User: The target is an NAD-binding protein from Bacteroidota.

Target sequence: MKYLIIGLGNFGKTLAEELIDKGHEVIGVDNNEHIVDNIKDRISLAYILDATERSSLKALPLDEIDCAIVAIGQSMDSSLRTVAALKELSVKRIYARALDETHQSILGAMNIEKIFIPECYAARIFAEKFSSDIKRR

Starting minibinder: DSDEKTVSEVRIKKLIAIYLILISVIKDIKEKGGDEEQKKNAKQAAEILNKEYEDVAEKVEKNNPEGFQELLAELRKYKDEALELLKEIQ

Folding the sequences together gives this model.
Amino acid sequence: MKYLIIGLGNFGKTLAEELIDKGHEVIGVDNNEHIVDNIKDRISLAYILDATERSSLKALPLDEIDCAIVAIGQSMDSSLRTVAALKELSVKRIYARALDETHQSILGAMNIEKIFIPECYAARIFAEKFSSDIKRR
Amino acid sequence: DSDEKTVSEVRIKKLIAIYLILISVIKDIKEKGGDEEQKKNAKQAAEILNKEYEDVAEKVEKNNPEGFQELLAELRKYKDEALELLKEIQ
């Protein structure tokens, strides 16, 4: 599949690398040149652009993308503006990272494919792992 | 006491931006129709933002910072607009 990942911080970068390892194509986007330079050799394509601007997103091959993943981790308003822009451009499958309860609620009102909170998911995995490691015979 | 000074122009402007997004989302639900889950999520978002608004308004009043009164009036206007729009999609 071909994924668009917007926001290449620690979560977005790792997600991009894992999807590549599973044989998918990944287009990565971040407005920080240093972040993009750090990952560009590990993914299919990397762009430096402001995803909150609809005109910037139009430069991407959005009609070839199976799924857009908004993984912005630093700014709720940037995340929400990016999701709004993707919807205006008729991107059908949008997954979005939520930073907190407010962010999750607004995304839920926007009717997107899936909302996820990486920290909650990771905490559940670690709790299971810690419980297994401590459990003894 | 010093934590009360954390109300900044940036914080107020960010909250304004989020209210404007919420208003746009509610208008979209109204125009295109939304399911009960979308309406519930919009109401929940407004409740959370209104608590943030109350915190901001209280801190601005206590600190009486010049230059925030116009921003606070704008913020209140968008809060009131969001609440009114939510009544329309009940």
């Amino acid at each position: 599949m071909k994924y668009l990942i917007i926001g290449l911080g620690n979560f977005g970068k790792t997600l991009a690398e894992e999807l590549i390892d599973k044989g998918h194509e990944v287009i990565g986007v971040d407005n920080n040149e240093h972040i993009v330079d750090n990952i560009k050799d590990r993914i299919s394509l990397a762009y430096i652009l402001d995803a909150t601007e609809r005109s910037s997103l139009k430069a991407l091959p959005l009609d070839e993308i199976d799924c857009a993943i908004v993984a912005i981790g630093q700014s709720m308003d940037s995340s929400l503006r990016t999701v709004a822009a993707l919807k205006e451009l008729s991107v059908k499958r949008i997954y979005a990272r939520a930073l907190d309860e407010t962010h999750q609620s607004i995304l839920g009102a926007m009717n997107i494919e899936k909302i996820f909170i990486p920290e909650c998911y990771a905490a559940r995995i670690f709790a299971e792992k810690f419980s297994s490691d401590i459990k003894r015979r | 006491d010093s934590d009360e000074k954390t109300v900044s122009e940036v914080r107020i402007k960010k909250l304004i931006a989020i209210y404007l997004i919420l208003i746009s989302v509610i208008k979209d639900i109204k125009e295109k129709g939304g399911d009960e889950e979308q309406k519930k999520n919009a109401k929940q978002a407004a409740e959370i933002l209104n608590k943030e608004y109350e915190d901001v308004a209280e801190k601005v009043e206590k600190n009486n910072p010049e230059g925030f009164q116009e921003l606070l009036a704008e913020l209140r206007k968008y809060k009131d607009e969001a609440l009114e729009l939510l009544k329309e999609i009940q």

Reply: All structures and changes in binding described here are predictions, not measurements.

User: What do the binder edits N41K and A42L do in the first round?

Reply: They are predicted to weaken binding. On the binder's second helix, N41 hydrogen-bonds to the backbone of the target's G108. Lysine rests against G108 and S105 without that bond, and binder Q44 loses its bond to target E101. L42 fits closer against target A109, apparently too little to compensate.

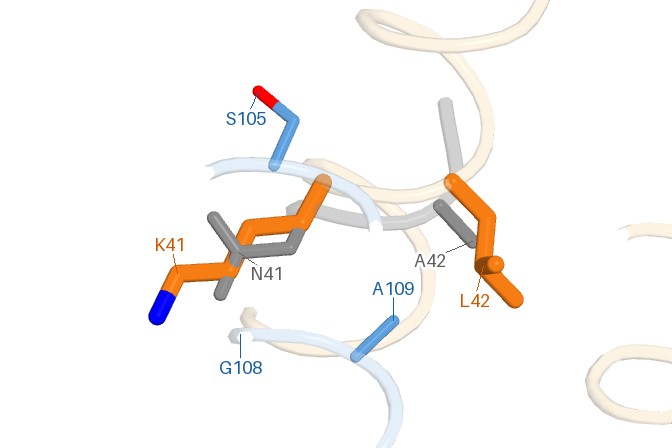
N41K and A42L near target S105, G108 and A109, with old side chains gray, new ones orange and target residues blue. Dashes in these pictures mark polar contacts in a single prediction; the text counts only contacts that most of the models share.

User: What about Q38R with I48V, both on the second helix?

Reply: Predicted affinity is lower. R38 keeps the hydrogen bond to the backbone of target A109 but no longer nestles against that residue. The shorter V48 touches target T102 without reaching E101, and binder Q44 again loses its bond to E101.

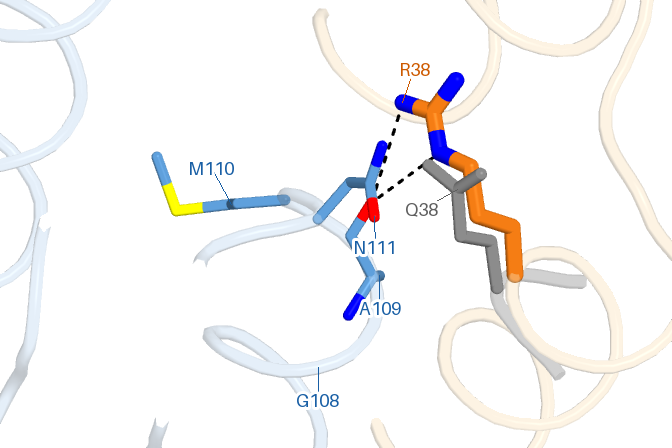
Q38R beside target A109 and N111.

User: And I29A, I48Y and L49I?

Reply: These are predicted to destabilize the complex, and the model finds no reliable placement for the binder. Originally I29 grazes target A109, while I48 and L49 lie against target T102. A bulky ring or altered branching may fit poorly there, but the edits cannot be separated.

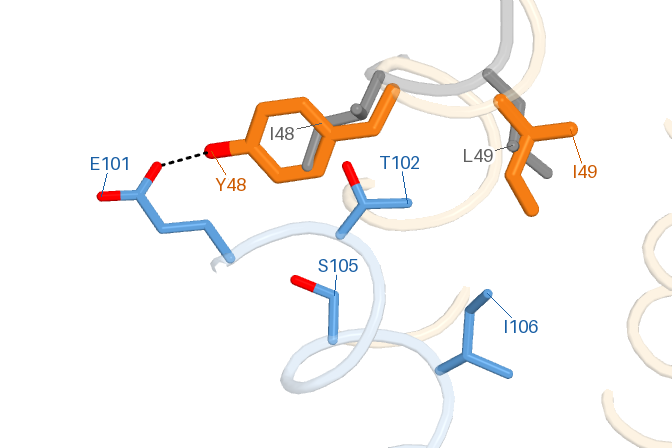
I48Y and L49I near target E101, T102 and I106.

User: How does A42F with L49F fare?

Reply: It is much less likely to bind, by the model, with no dependable bound structure. A42 only brushes target A109, and L49 sits against target T102. Aromatic rings could crowd either spot.

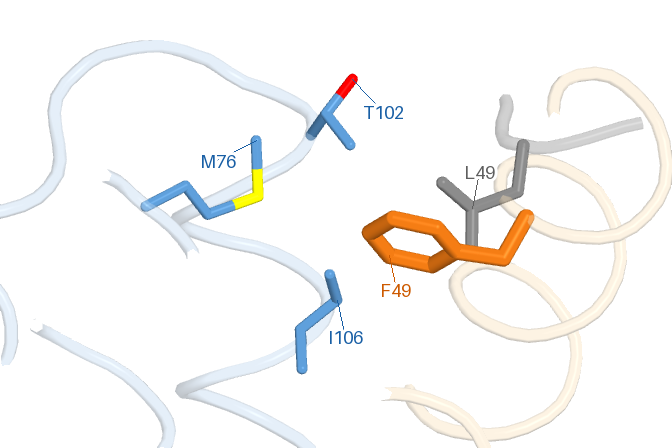
L49F near target M76, T102 and I106.

User: What happens with A45Q and L49V?

Reply: They are predicted to diminish binding sharply, leaving the binder's position uncertain. A45 tucks its methyl against the target's S105 and I106, where a long polar glutamine may lack room. Valine may also fall short of target T102.

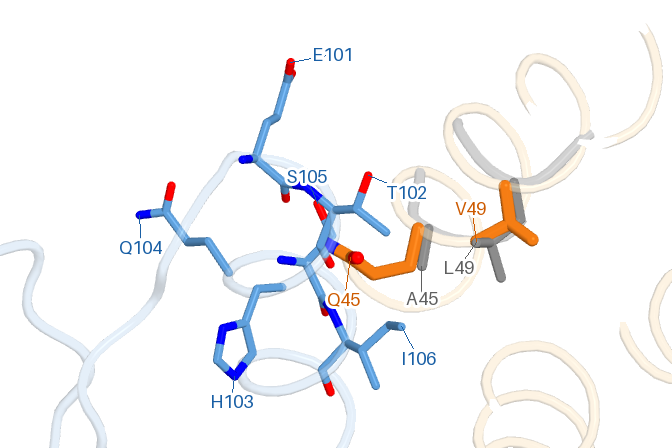
A45Q and L49V, overlaid on the earlier design's pose, near target T102, S105 and I106.

User: And I21S with A42Q?

Reply: Predicted affinity is far lower, and no convincing complex emerges. I21, on the binder's first helix, meets the target's L80. Small, polar serine would probably give up that hydrophobic contact, though glutamine near target A109 may contribute too.

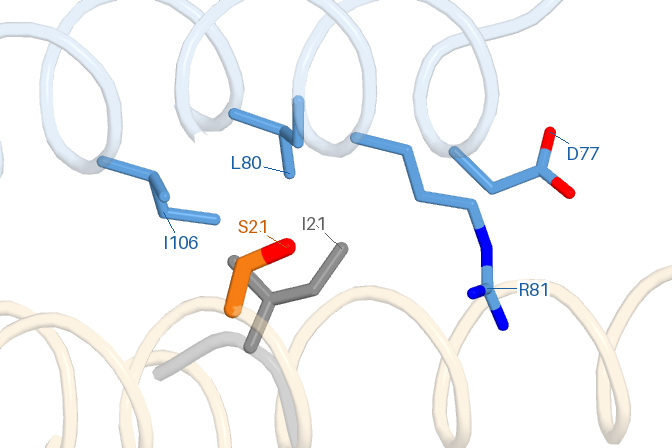
I21S near target D77, L80 and R81.

User: What do I18L and Q38P do?

Reply: The pair is predicted to weaken binding. L18 touches target M76 just as isoleucine does, but proline cannot donate Q38's hydrogen bond to the backbone of target A109. Binder L49 also leaves target T102, and binder K32 comes near the similarly charged target K87.

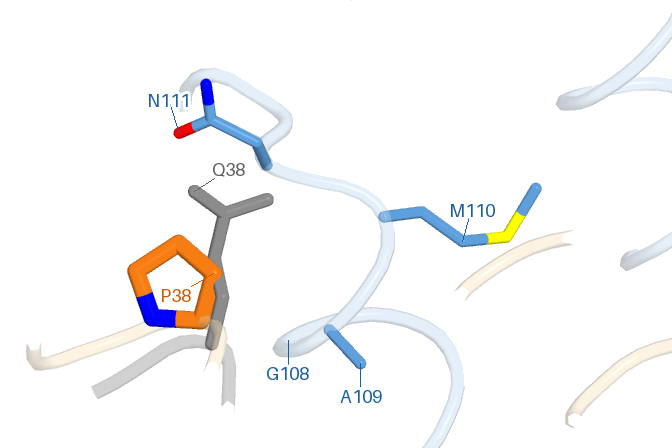
Q38P beside target A109 and N111.

User: How about I18A, Q44K and A45G?

Reply: Together they are predicted to destabilize the complex severely, and the binder cannot be placed with confidence. Shortening I18 and A45 may thin the contact with the target's M76, S105 and I106. Lysine could in principle replace Q44's hydrogen bond to target E101 with a salt bridge, but nothing here shows that.

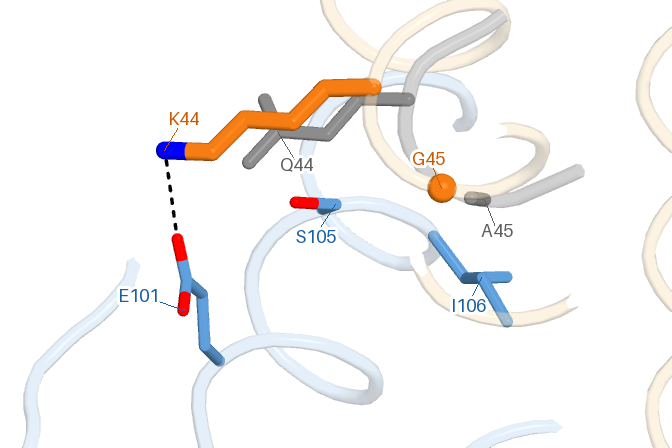
Q44K and A45G near target E101, S105 and I106.

User: And Q38I with N41Q?

Reply: By the model, this variant is less likely to bind. I38 still lies against target A109 and N111, and Q41 finds a hydrogen bond to target S105. However, the bonds to the target's backbone at G108 and A109 disappear, suggesting they matter more than the replacement.

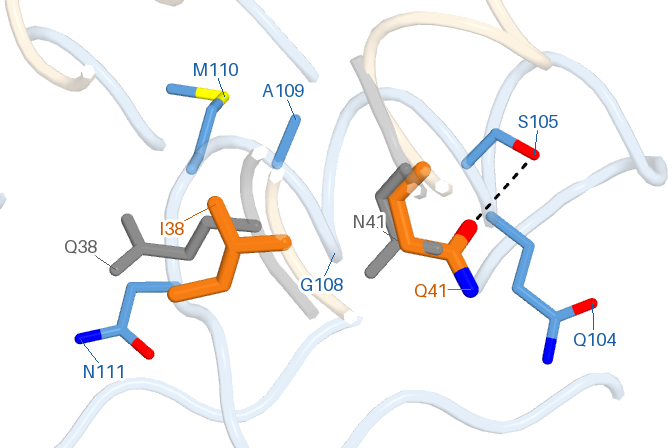
N41Q and Q38I near target S105, G108, A109 and N111.

User: What comes of Q38T and A45F?

Reply: Predicted affinity drops steeply, without a trustworthy bound arrangement. Threonine may be too short for Q38's bond to target A109, and phenylalanine probably overfills A45's space against target S105 and I106.

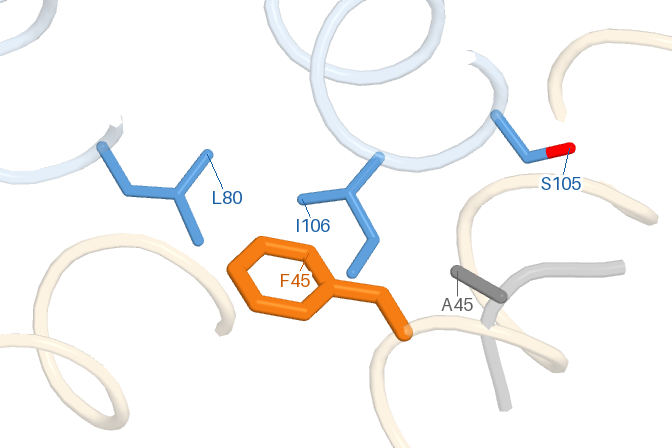
A45F near target L80, S105 and I106.

User: What about N41L, A45R and I48N?

Reply: These are predicted to weaken binding greatly, and the geometry is unresolved. Leucine cannot make N41's side-chain bond to target G108, arginine is far larger than A45, and asparagine puts a polar group where I48 meets target E101 and T102. Any of these could contribute.

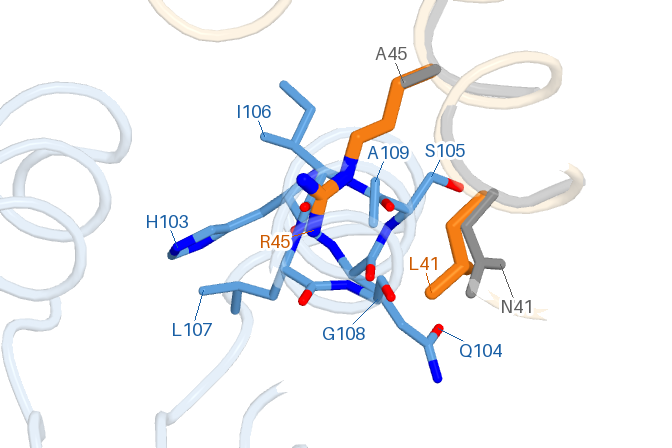
N41L and A45R, overlaid on the earlier design's pose, near target S105, I106 and G108.

User: How does A45G with E52K do?

Reply: It is predicted to strengthen binding and becomes the best design so far, so both edits carry forward. G45 only skims target S105 and I106, while K52 reaches target T102, where glutamate has no lasting contact. Swapping negative for positive charge plausibly suits the target's nearby D100 and E101, though neither edit is tested alone.

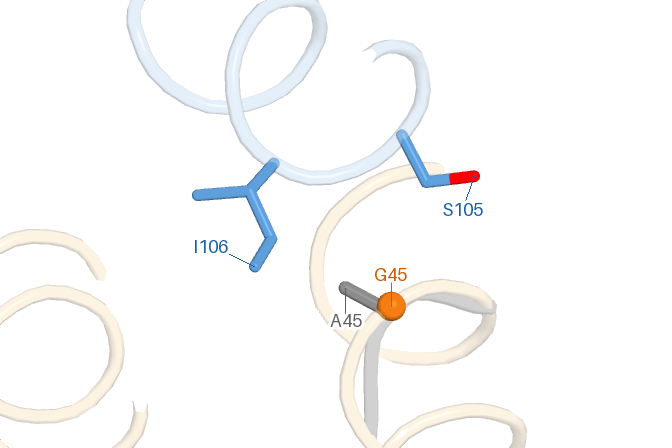
A45G beside target S105 and I106.

User: On that design, what do K14R and L49F do?

Reply: They are predicted to diminish binding greatly, with no reliable complex. K14, on the first helix, only grazes target D77, and arginine keeps its charge. L49F features in another large loss, which suggests the ring fits badly at target T102, although it has a companion edit each time.

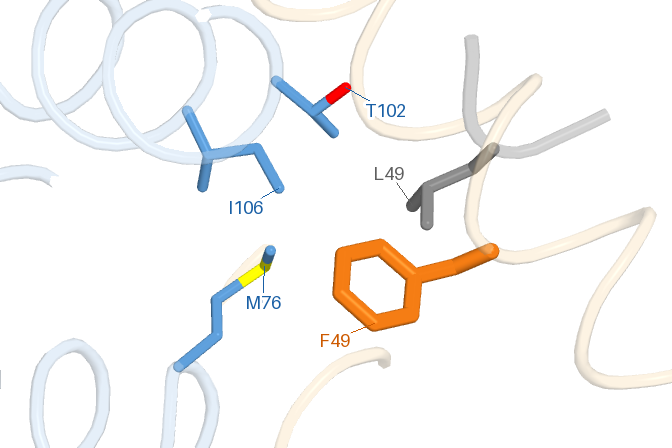
L49F near target M76, T102 and I106.

User: And I18A, I21V and R76L?

Reply: This variant is far less likely to bind, by the model, and its placement is uncertain. In the best design so far, I18 touches target M76 and D77, and I21 touches target L80 and R81. Trimming both may loosen the first helix. Binder R76, on the third helix, has no consistent target contact, so its part is unclear.

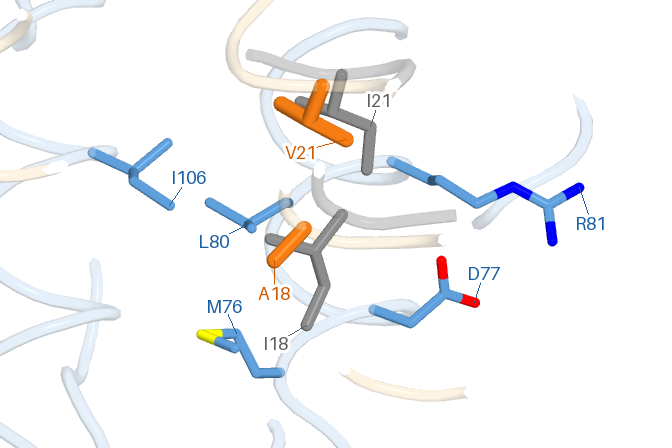
I21V and I18A near target M76, D77, L80 and R81.

User: What happens with K14D and I48L?

Reply: They are predicted to boost binding, and both stay in the best design so far. L48 keeps isoleucine's contacts with target E101 and T102, while D14 has no steady partner, so their own contacts explain little. Binder K52 now forms a salt bridge with target D100, which may account for the gain.

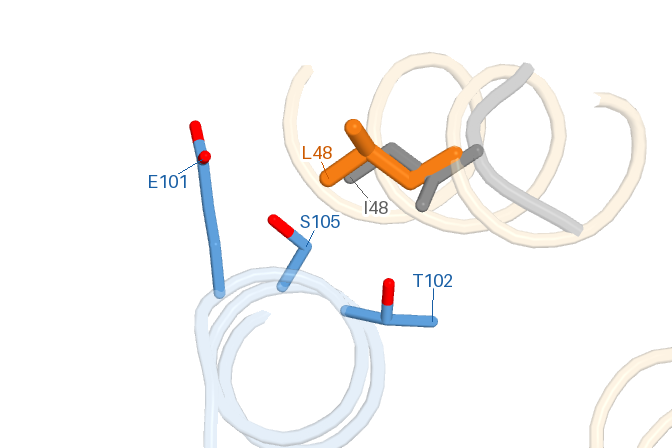
I48L beside target E101, T102 and S105.

User: How about A17S, L22E and Q38N?

Reply: Predicted affinity is lower than for the best design so far. On the first helix, S17 gains a hydrogen bond to target D77, but E22 puts a charge beside the hydrophobic target I106, which L22 only brushes. The shorter N38 bonds to the backbone of target G108 instead of A109 and loses glutamine's snug fit against A109 and N111.

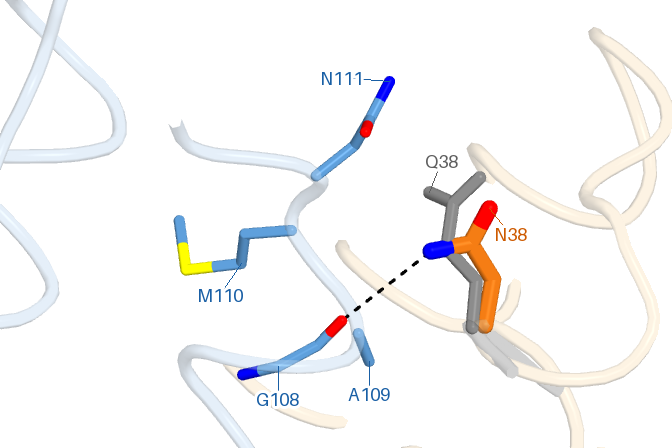
Q38N near target G108, A109 and N111.

User: And A17G, I18A and Q44K?

Reply: They are predicted to stabilize the complex, and all are kept. K44 replaces glutamine's hydrogen bond to target E101 with a salt bridge. G17 still grazes target D77, and A18 retains target M76 but loses D77. Binder D14 now hydrogen-bonds to the target's S75 and M76 backbone, perhaps because smaller neighbors let it approach, while binder V25 loses target M110.

I18A, Q44K and A45G together give a large predicted loss on the starting design, so their effect appears to depend on the surrounding residues.

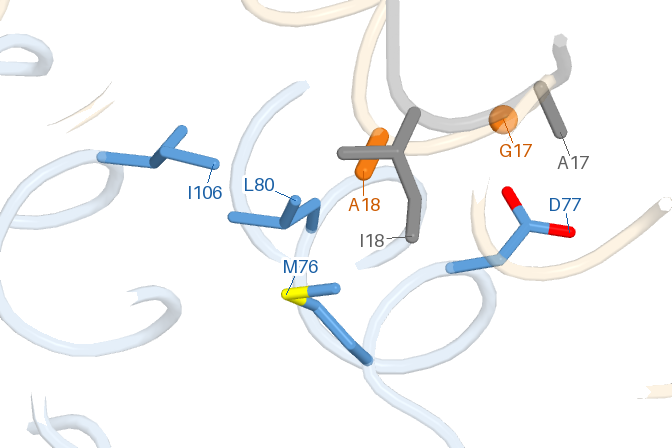
I18A and A17G near target M76, D77 and L80.

User: Which design is best overall, and what does this target want?

Reply: The best carries K14D, A17G, I18A, Q44K, A45G, I48L and E52K. Its predicted affinity is far higher than the starting design's, and its interface is modelled with confidence.

Final sequence: DSDEKTVSEVRIKDLIGAYLILISVIKDIKEKGGDEEQKKNAKKGAELLNKKYEDVAEKVEKNNPEGFQELLAELRKYKDEALELLKEIQ

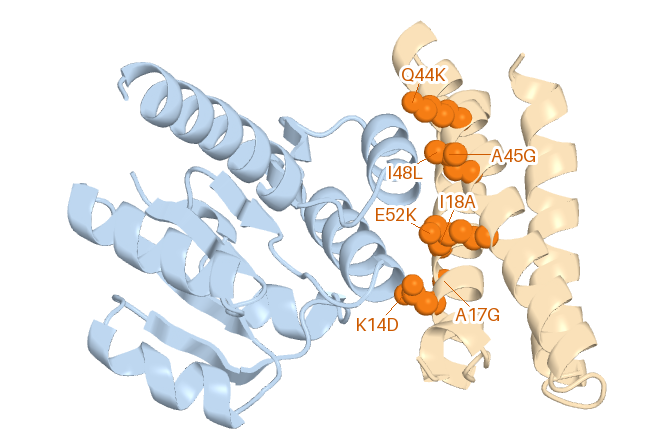
The final complex, with the target pale blue, the binder pale orange and side chains that differ from the start as orange spheres.

On the binder's second helix, the predictions favor the amides Q38 and N41, which hydrogen-bond to the target's backbone at A109 and G108. They favor lysines at 44 and 52, opposite target E101 and D100, leucines at 48 and 49 against target T102, and a tiny residue at 45 facing target S105 and I106.

On the first helix, they favor hydrophobic I21 against target L80, R81 and M110, and V25 against target A109. D14 bonds to target S75 and the backbone of M76 and D77 when accompanied by small residues at 17 and 18.

The predictions argue against bulk at binder position 45, aromatic rings at 48 or 49, shrinking I21, and replacing Q38 or N41. Because every round combines edits, these preferences are inferences from combinations.